# Mutations in a Minibinder Against a Zinc Finger CHC2-Type Domain-Containing Protein

The target was a zinc finger CHC2-type domain-containing protein.

Target sequence: MPGNDLARQIKEHLTARQVVELYGFHPDRGGYIQCPFHTGDNHGSLKVYDGSKTGWHCFGCGAGGSVIDFVMRLFGLSFAQACLKLNCDFGLGLTGERPSMAERSALLEARRREAQEKEAAAALYREKAAEYRQLWEAQKFLSPDIVGYIHPLYAEAAKKLPVLEWWLDQNIGR

Starting binder: SEIFREAKRIVKDGVEKGLSKKEIFFKVYNYLKANGVSDEEQSKILLKAFKLIDEAFESRDFLSQ

Predicted starting complex, target first:
């Protein structure tokens, strides 16, 4: 069967988690995503296996398989087309000059590190935005017109809010 | 610690009763004043209470049980 070696190499290089994340799905702590292959899956029935057993299975509709089967179903592709798509989208180079296992691992690690850095930056932005909102409300609730004196939290808010606003403006879109 | 534990109870009770964020905030504030908590310590506790209030209003399903 043409592409049988390509399929094996794809499964050796890619986890189901990596594949679903590239295509925009975000497994929860239990490894579940909302199944794209049947309607009404509001609770997320598709398990993405990320350990010694790799692949996926939807407990709602019974669909399942390898990373290749996932791409076949998601994009309406043949087996060969799905292998070529995965090879291209992940930059594996398996149909031409092939990187070593070490080069392959380094590329995937770099992508993983970049994704982690982007998520860390987004988490920091959300934390700062929440702090800004909380101080803004505290300034409003504890204004001297309401409590009759300058509360330390009001003073802290007056000091911090301009700095937080500047920081948020500089980091928008992260 | 015991003061903060009671502040958390006030937030939870207020959310369950359908009080506004402002009403819950001032219940915590008045509790702290009544217990002689310094203004500096009030600032720390009130910020933590705001975080709990925001989280509770965004996660009402967890508190409606």
């Amino acid at each position: 069967m043409p592409g049988n070696d390509l399929a094996r190499q794809i499964k050796e290089h890619l986890t189901a988690r990596q594949v679903v994340e590239l295509y925009g799905f975000h497994p929860d702590r239990g490894g579940y995503i909302q199944c794209p292959f049947h309607t009404g899956d509001n609770h997320g029935s598709l398990k993405v296996y990320d350990g010694s057993k790799t692949g996926w299975h939807c407990f709602g509709c019974g669909a399942g398989g390898s990373v290749i089967d996932f791409v076949m179903r998601l994009f309406g592709l043949s087996f060969a087309q799905a292998c070529l798509k995965l090879n291209c989208d992940f930059g594996l180079g398996l149909t031409g000059e092939r990187p070593s296992m070490a080069e392959r691992s380094a590329l995937l690690e770099a992508r993983r590190r970049e994704a982690q850095e982007k998520e860390a930056a987004a988490a920091l932005y959300r934390e700062k935005a929440a702090e800004y909102r909380q101080l803004w409300e505290a300034q409003k609730f504890l204004s001297p017109d309401i409590v009759g004196y300058i509360h330390p939290l009001y003073a802290e808010a007056a000091k911090k809010l301009p700095v937080l606003e500047w920081w948020l403006d500089q980091n928008i879109g992260r | 610690s015991e003061i903060f534990r009671e502040a958390k109870r006030i937030v939870k009770d207020g959310v369950e009763k359908g009080l506004s964020k402002k009403e819950i905030f001032f219940k915590v504030y008045n509790y702290l004043k009544a217990n002689g908590v310094s203004d500096e310590e009030q600032s720390k506790i009130l910020l933590k209470a705001f975080k709990l209030i925001d989280e509770a209003f965004e996660s009402r399903d967890f508190l409606s049980q």

All structures and binding effects described here were computed, and none was tested by experiment.

## F25M, D39Y, E40Q and D54L

The first mutant introduced F25M, D39Y, E40Q and D54L into the starting binder, the initial template, and the predicted effect was strongly negative. In the template, Phe25 of helix 2 lay against target Phe141 and Leu142. On helix 3, Asp39 hydrogen-bonded to target Tyr149, Glu40 touched target Pro152, and Asp54 formed a salt bridge with target Arg133. The mutant could not be placed reliably on the target, and no single mutation could be blamed.

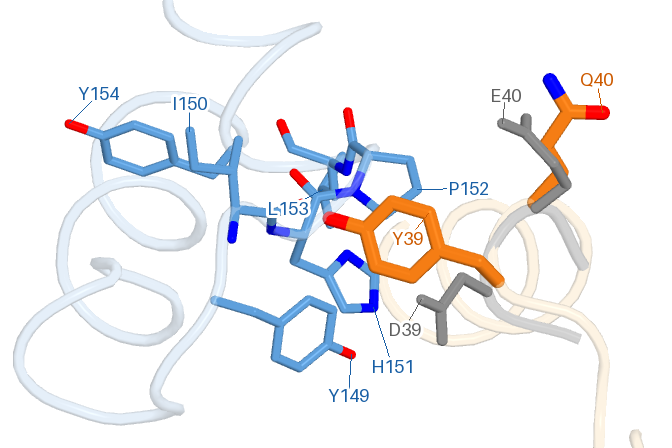
D39Y and E40Q overlaid on the template's pose near target Tyr149 and Pro152, with old side chains gray, new ones orange and target residues blue. Only one of the repeated predictions is pictured each time, with dashes for its possible hydrogen bonds; the discussion ignores those that don't recur across predictions.

## F25D

F25D alone was strongly disfavored by the calculation. A short carboxylate replaced the ring that had covered target Phe141 and Leu142, and no dependable binding mode emerged. This nonpolar patch probably offered nothing to repay the cost of stripping water from a charge.

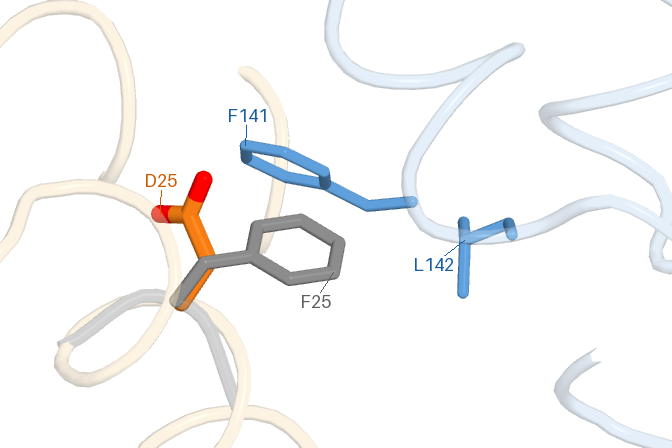
F25D overlaid on the template's pose beside target Phe141 and Leu142.

## L47A

The predicted effect of L47A was negative. Leu47, on binder helix 3, had rested against target Leu153, and with alanine the binder's placement became uncertain. A methyl group was presumably too short to maintain that hydrophobic contact.

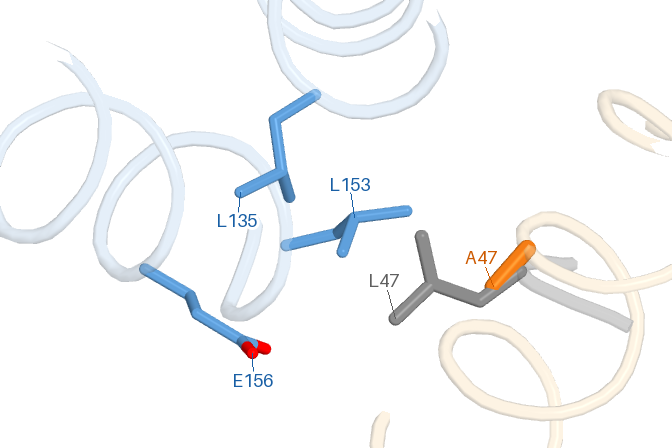
L47A with target Leu135, Leu153 and Glu156.

## Y29L, N30D, D54N and E58D

The calculation favored the combination of Y29L, N30D, D54N and E58D, which became the template. Binder Asp54 had paired with target Arg133 and hydrogen-bonded to target Gln134, but it also lay near the like charge of target Glu137. Neutral Asn54 instead hydrogen-bonded to that glutamate while resting against the arginine. One turn along the helix, binder Asp58 formed a salt bridge with the same arginine, which Glu58 had only grazed. The pair may thus have relieved a repulsion while preserving an ion pair.

On helix 2, Tyr29 had contacted target Leu142 and Val147, whereas Leu29 merely brushed target Leu142 and His151. Binder position 30 made no lasting contact in either form. Elsewhere, binder Lys21 gained contact with target Phe141, binder Phe26 moved from target Ile146 to Val147, and binder Asp39 lost target Tyr149. The individual contributions of the four mutations remained unresolved.

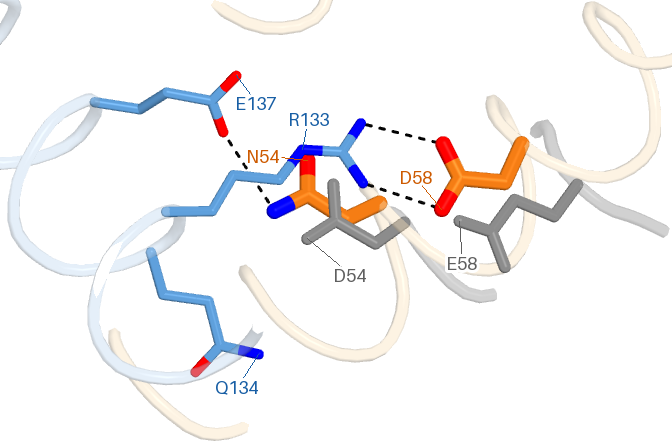
D54N and E58D with target Arg133, Gln134 and Glu137.

## F25Y, F26H, L47Y and K51Y

Together, F25Y, F26H, L47Y and K51Y had a strongly negative predicted effect. The template's two phenylalanines had covered target Phe141, Leu142 and Val147, while its Leu47 met target Leu135 and Leu153, and its Lys51 scarcely reached target Gln134. The mutant had no trustworthy pose. Polar rings and added bulk may have suited the hydrophobic surfaces poorly.

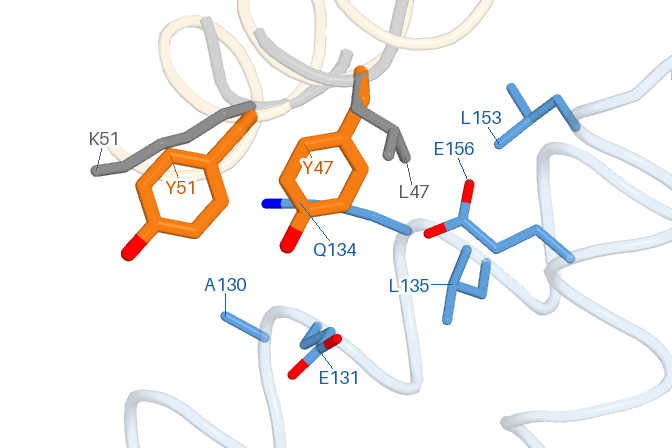
L47Y and K51Y overlaid on the template's pose near target Gln134, Leu135 and Leu153.

## K21I, K22N, D39M and L47R

The mutant carrying K21I, K22N, D39M and L47R was heavily disfavored. Binder Ile21 and Asn22 still touched target Phe141, but the salt bridge from Lys21 to target Glu137 was gone. Binder Met39 added contact with target Tyr149. Binder Arg47 kept the leucine's partners and formed salt bridges with target Glu131 and Glu156, although it also approached the like charge of target Lys160.

The binder shifted, separating its Phe26, Lys33 and Leu46 from target Val147, Tyr149 and Leu153, respectively. The new ion pairs apparently did not make up for these disruptions.

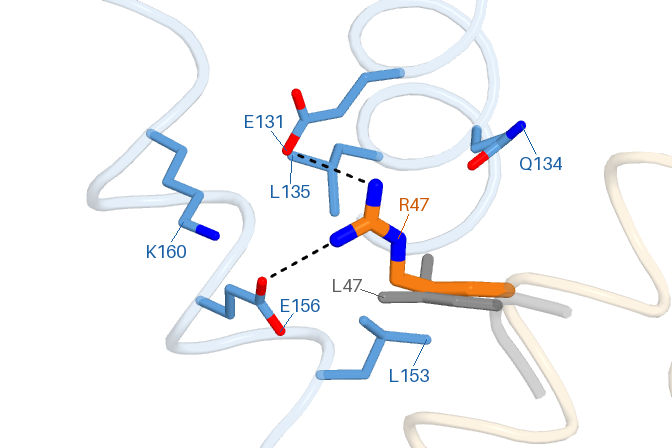
L47R among target Glu131, Leu135, Leu153, Glu156 and Lys160.

## Q42T

Q42T produced a large negative predicted effect. Gln42, on binder helix 3, had hydrogen-bonded to target His151, which Thr42 hardly reached. Threonine is also polar, but its short, branched side chain probably could not span the gap. A new contact between binder Phe50 and target Gln134 did not compensate.

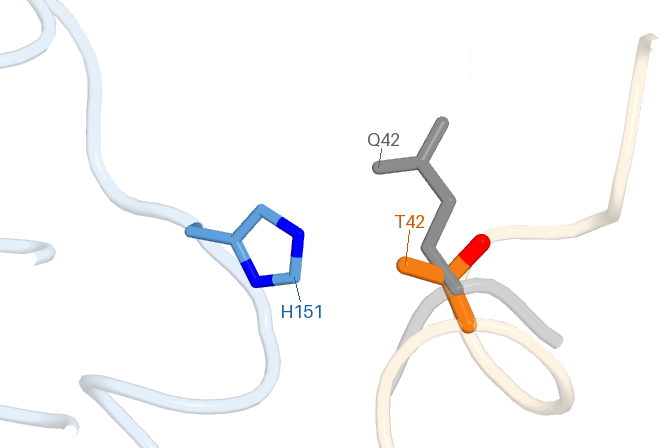
Q42T beside target His151.

## K12R

The calculation was essentially indifferent to K12R, and the template was kept. Neither side chain at this helix 1 position made a persistent contact with the target, and the charge was conserved.

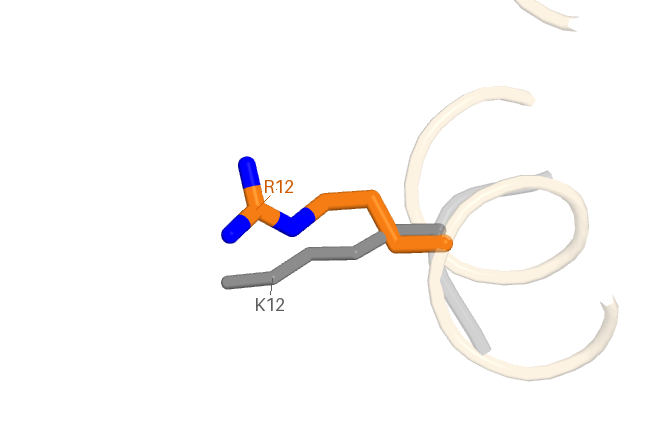
K12R, with no target residue near enough to be drawn.

## F26Q

For F26Q, the predicted effect was strongly negative. Phe26, on binder helix 2, had lain against target Phe141 and Val147, and the mutant found no well-defined position. A flexible, polar amide was probably a poor substitute for the ring's broad nonpolar face.

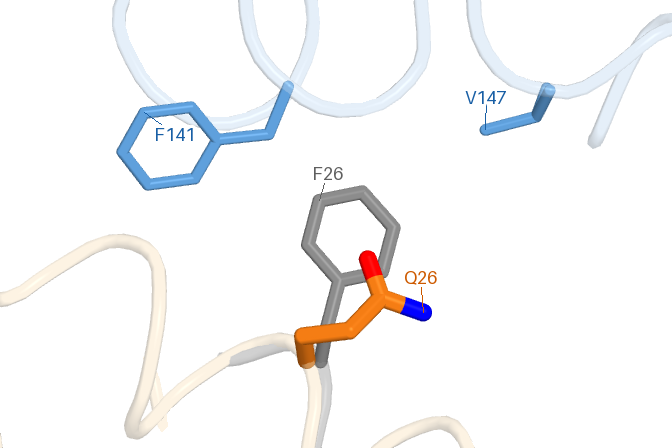
F26Q overlaid on the template's pose beside target Phe141 and Val147.

## F50Y

F50Y was roughly neutral in the calculation and was not retained. Phe50, on binder helix 3, had contacted target Glu137, Ala138 and Phe141. Tyr50 exchanged target Ala138 for Gln134 and added a hydrogen bond to the glutamate. Meanwhile, binder Phe25 reached target Ala138, and binder Lys21 left target Phe141. The extra hydrogen bond brought no evident benefit, perhaps because it only replaced bonds to water.

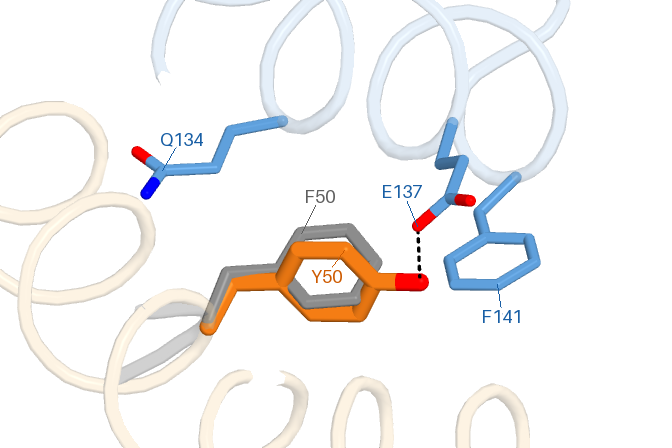
F50Y near target Gln134, Glu137 and Phe141, with the template overlaid on the mutant's pose.

## F26L, D39L, L46V and F50Y

The calculation strongly disfavored the set F26L, D39L, L46V and F50Y. In the template, Phe26 had met target Phe141 and Val147, Asp39 target Pro152, and Leu46 target Leu153. No credible complex was obtained for the mutant. Since F50Y alone had been tolerated, the penalty probably arose from the other mutations or from the combination, possibly through smaller side chains at binder positions 26 and 46.

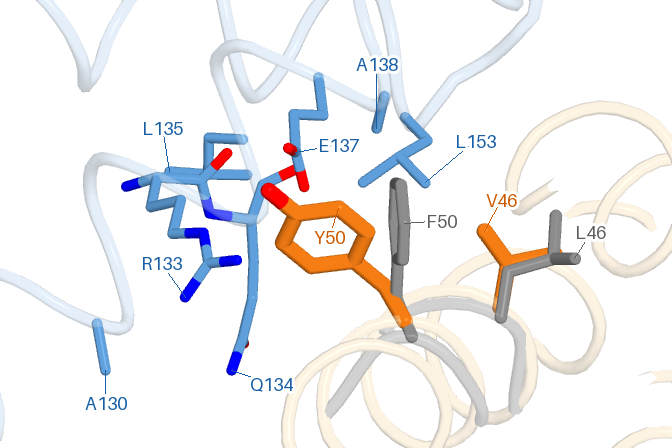
F50Y and L46V overlaid on the template's pose near target Gln134, Glu137, Ala138 and Leu153.

## F26M

F26M had a negative predicted effect. Whereas binder Phe26 had rested against target Phe141 and Val147, Met26 only skimmed target Phe141 and Ile146. Binder Lys33 gained packing against target Tyr149, but binder Leu46 lost target Leu153. The penalty was milder than with glutamine, suggesting that hydrophobicity helped here but that the ring's shape also mattered.

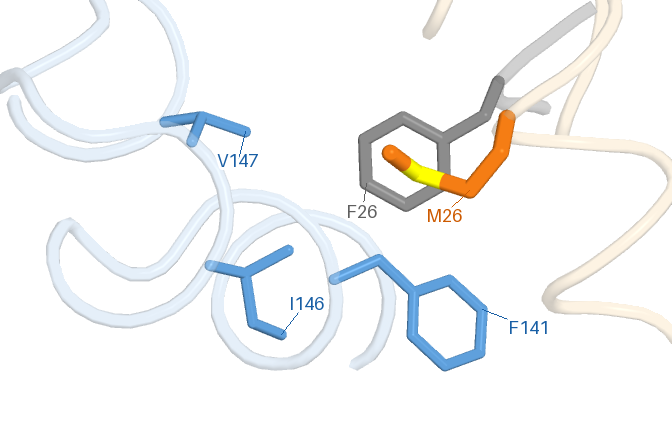
F26M with target Phe141, Ile146 and Val147.

## F50L

F50L had a positive predicted effect and was carried into the template. Like the phenylalanine, binder Leu50 contacted target Ala138 and Phe141, but it lay against target Gln134 in place of Glu137. Binder Leu47 also gained contact with that glutamine. The smaller aliphatic group may have fitted this stretch of target helix better than either aromatic ring, while keeping nonpolar surface away from a carboxylate.

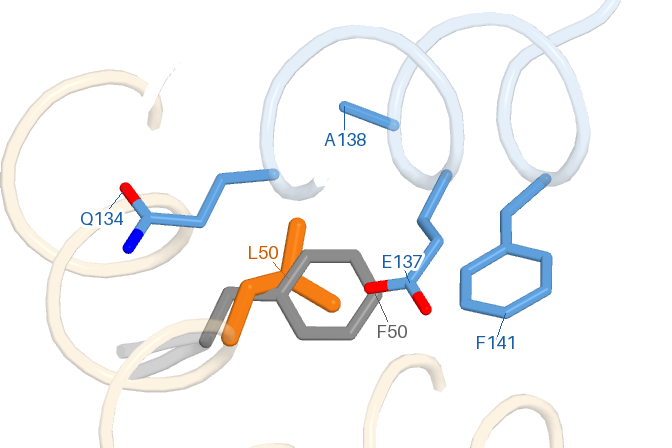
F50L with target Gln134, Glu137, Ala138 and Phe141.

## K22R

K22R left the prediction about the same and was not adopted. At this helix 2 position, lysine and arginine both leaned on target Phe141, so either long, cationic side chain seemed adequate.

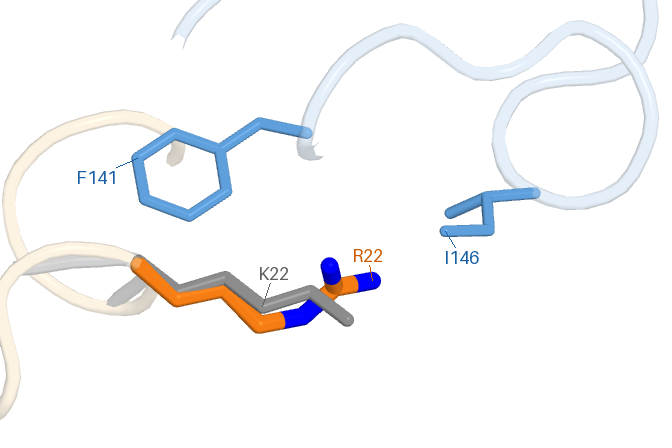
K22R beside target Phe141 and Ile146.

## D39Q

The calculation neither favored nor disfavored D39Q, and the template stood. Binder Gln39 touched target Pro152 just as Asp39 had, suggesting that this contact did not depend on a negative charge.

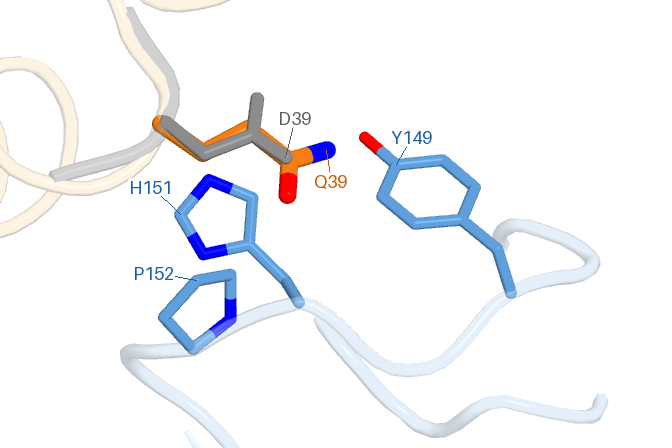
D39Q with target Tyr149, His151 and Pro152.

## F26M, K33I, D39Q and N54Y

The mutant combining F26M, K33I, D39Q and N54Y was disfavored. Binder Tyr54 kept the asparagine's contacts with target Arg133 and Glu137, adding a hydrogen bond to the arginine's backbone and packing against target Gln134. Binder Gln39 still met target Pro152. However, Met26 made only glancing contact with target Phe141 and Val147, and Ile33 could not reproduce the hydrogen bond from Lys33 to target Tyr149. Binder Ser43 and Leu46 also lost target Leu153. F26M, already disfavored alone in an earlier template, plausibly contributed, while the value of Tyr54 remained unknown.

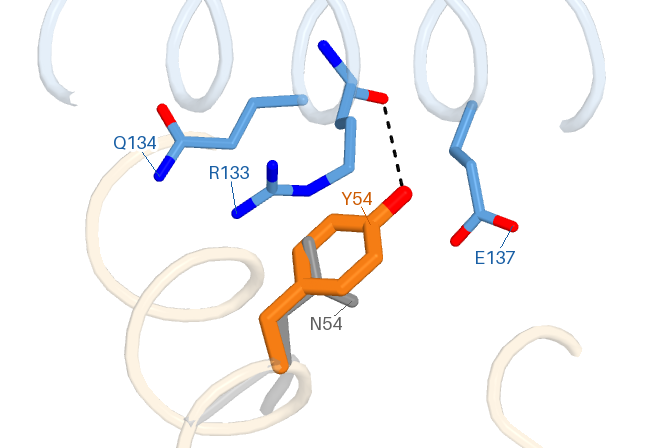
N54Y with target Arg133, Gln134 and Glu137.

## L29I, D39Y, E40W and S43V

With L29I, D39Y, E40W and S43V, the predicted effect was strongly negative. Binder Ile29 remained marginal, Tyr39 preserved contact with target Pro152, and Trp40, like Glu40, found no stable partner. Binder Val43 touched target Pro152, Leu153 and Glu156, but lacked the hydroxyl through which Ser43 had bonded to that leucine's backbone. Covering a backbone polar group without satisfying it could explain the penalty, although S43V was not examined alone.

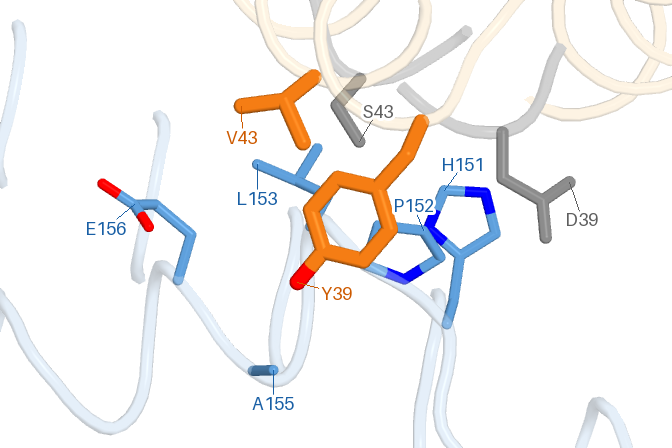
S43V and D39Y near target Pro152, Leu153 and Glu156.

## The resulting binder: Y29L, N30D, F50L, D54N and E58D

The best design carried Y29L, N30D, F50L, D54N and E58D. The calculation strongly favored it over the starting binder, and its interface was modeled with confidence.

Final sequence: SEIFREAKRIVKDGVEKGLSKKEIFFKVLDYLKANGVSDEEQSKILLKALKLINEAFDSRDFLSQ

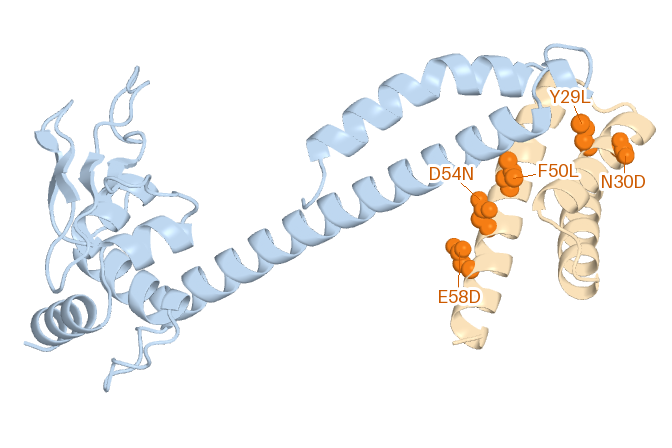
The final complex, with the target pale blue, the binder pale orange and the mutated side chains as orange spheres.

The predictions favored a hydrophobic center built from binder helices 2 and 3. Phenylalanines at positions 25 and 26 covered target Phe141, Leu142 and Val147, and leucines at 46 and 47 met target Leu153. At binder position 50, facing target Ala138 and Phe141, leucine was preferred to phenylalanine or tyrosine.

Around this center, the favored design had well-placed polar groups: Gln42 for target His151, Ser43 for the backbone of target Leu153, and Lys33 for target Tyr149. Its Lys21 and Asn54 engaged target Glu137, and its Asp58 paired with target Arg133. Of these binder residues, only Gln42 was probed by a single mutation. Binder positions 12, 22 and 39 tolerated the individual replacements tried.

The predictions argued against putting polar or charged groups at binder positions 25 and 26, trading the ring at 26 for methionine, or shortening the side chains at 42 and 47. They also disfavored mutants that gained new contacts while giving up established packing and hydrogen bonds.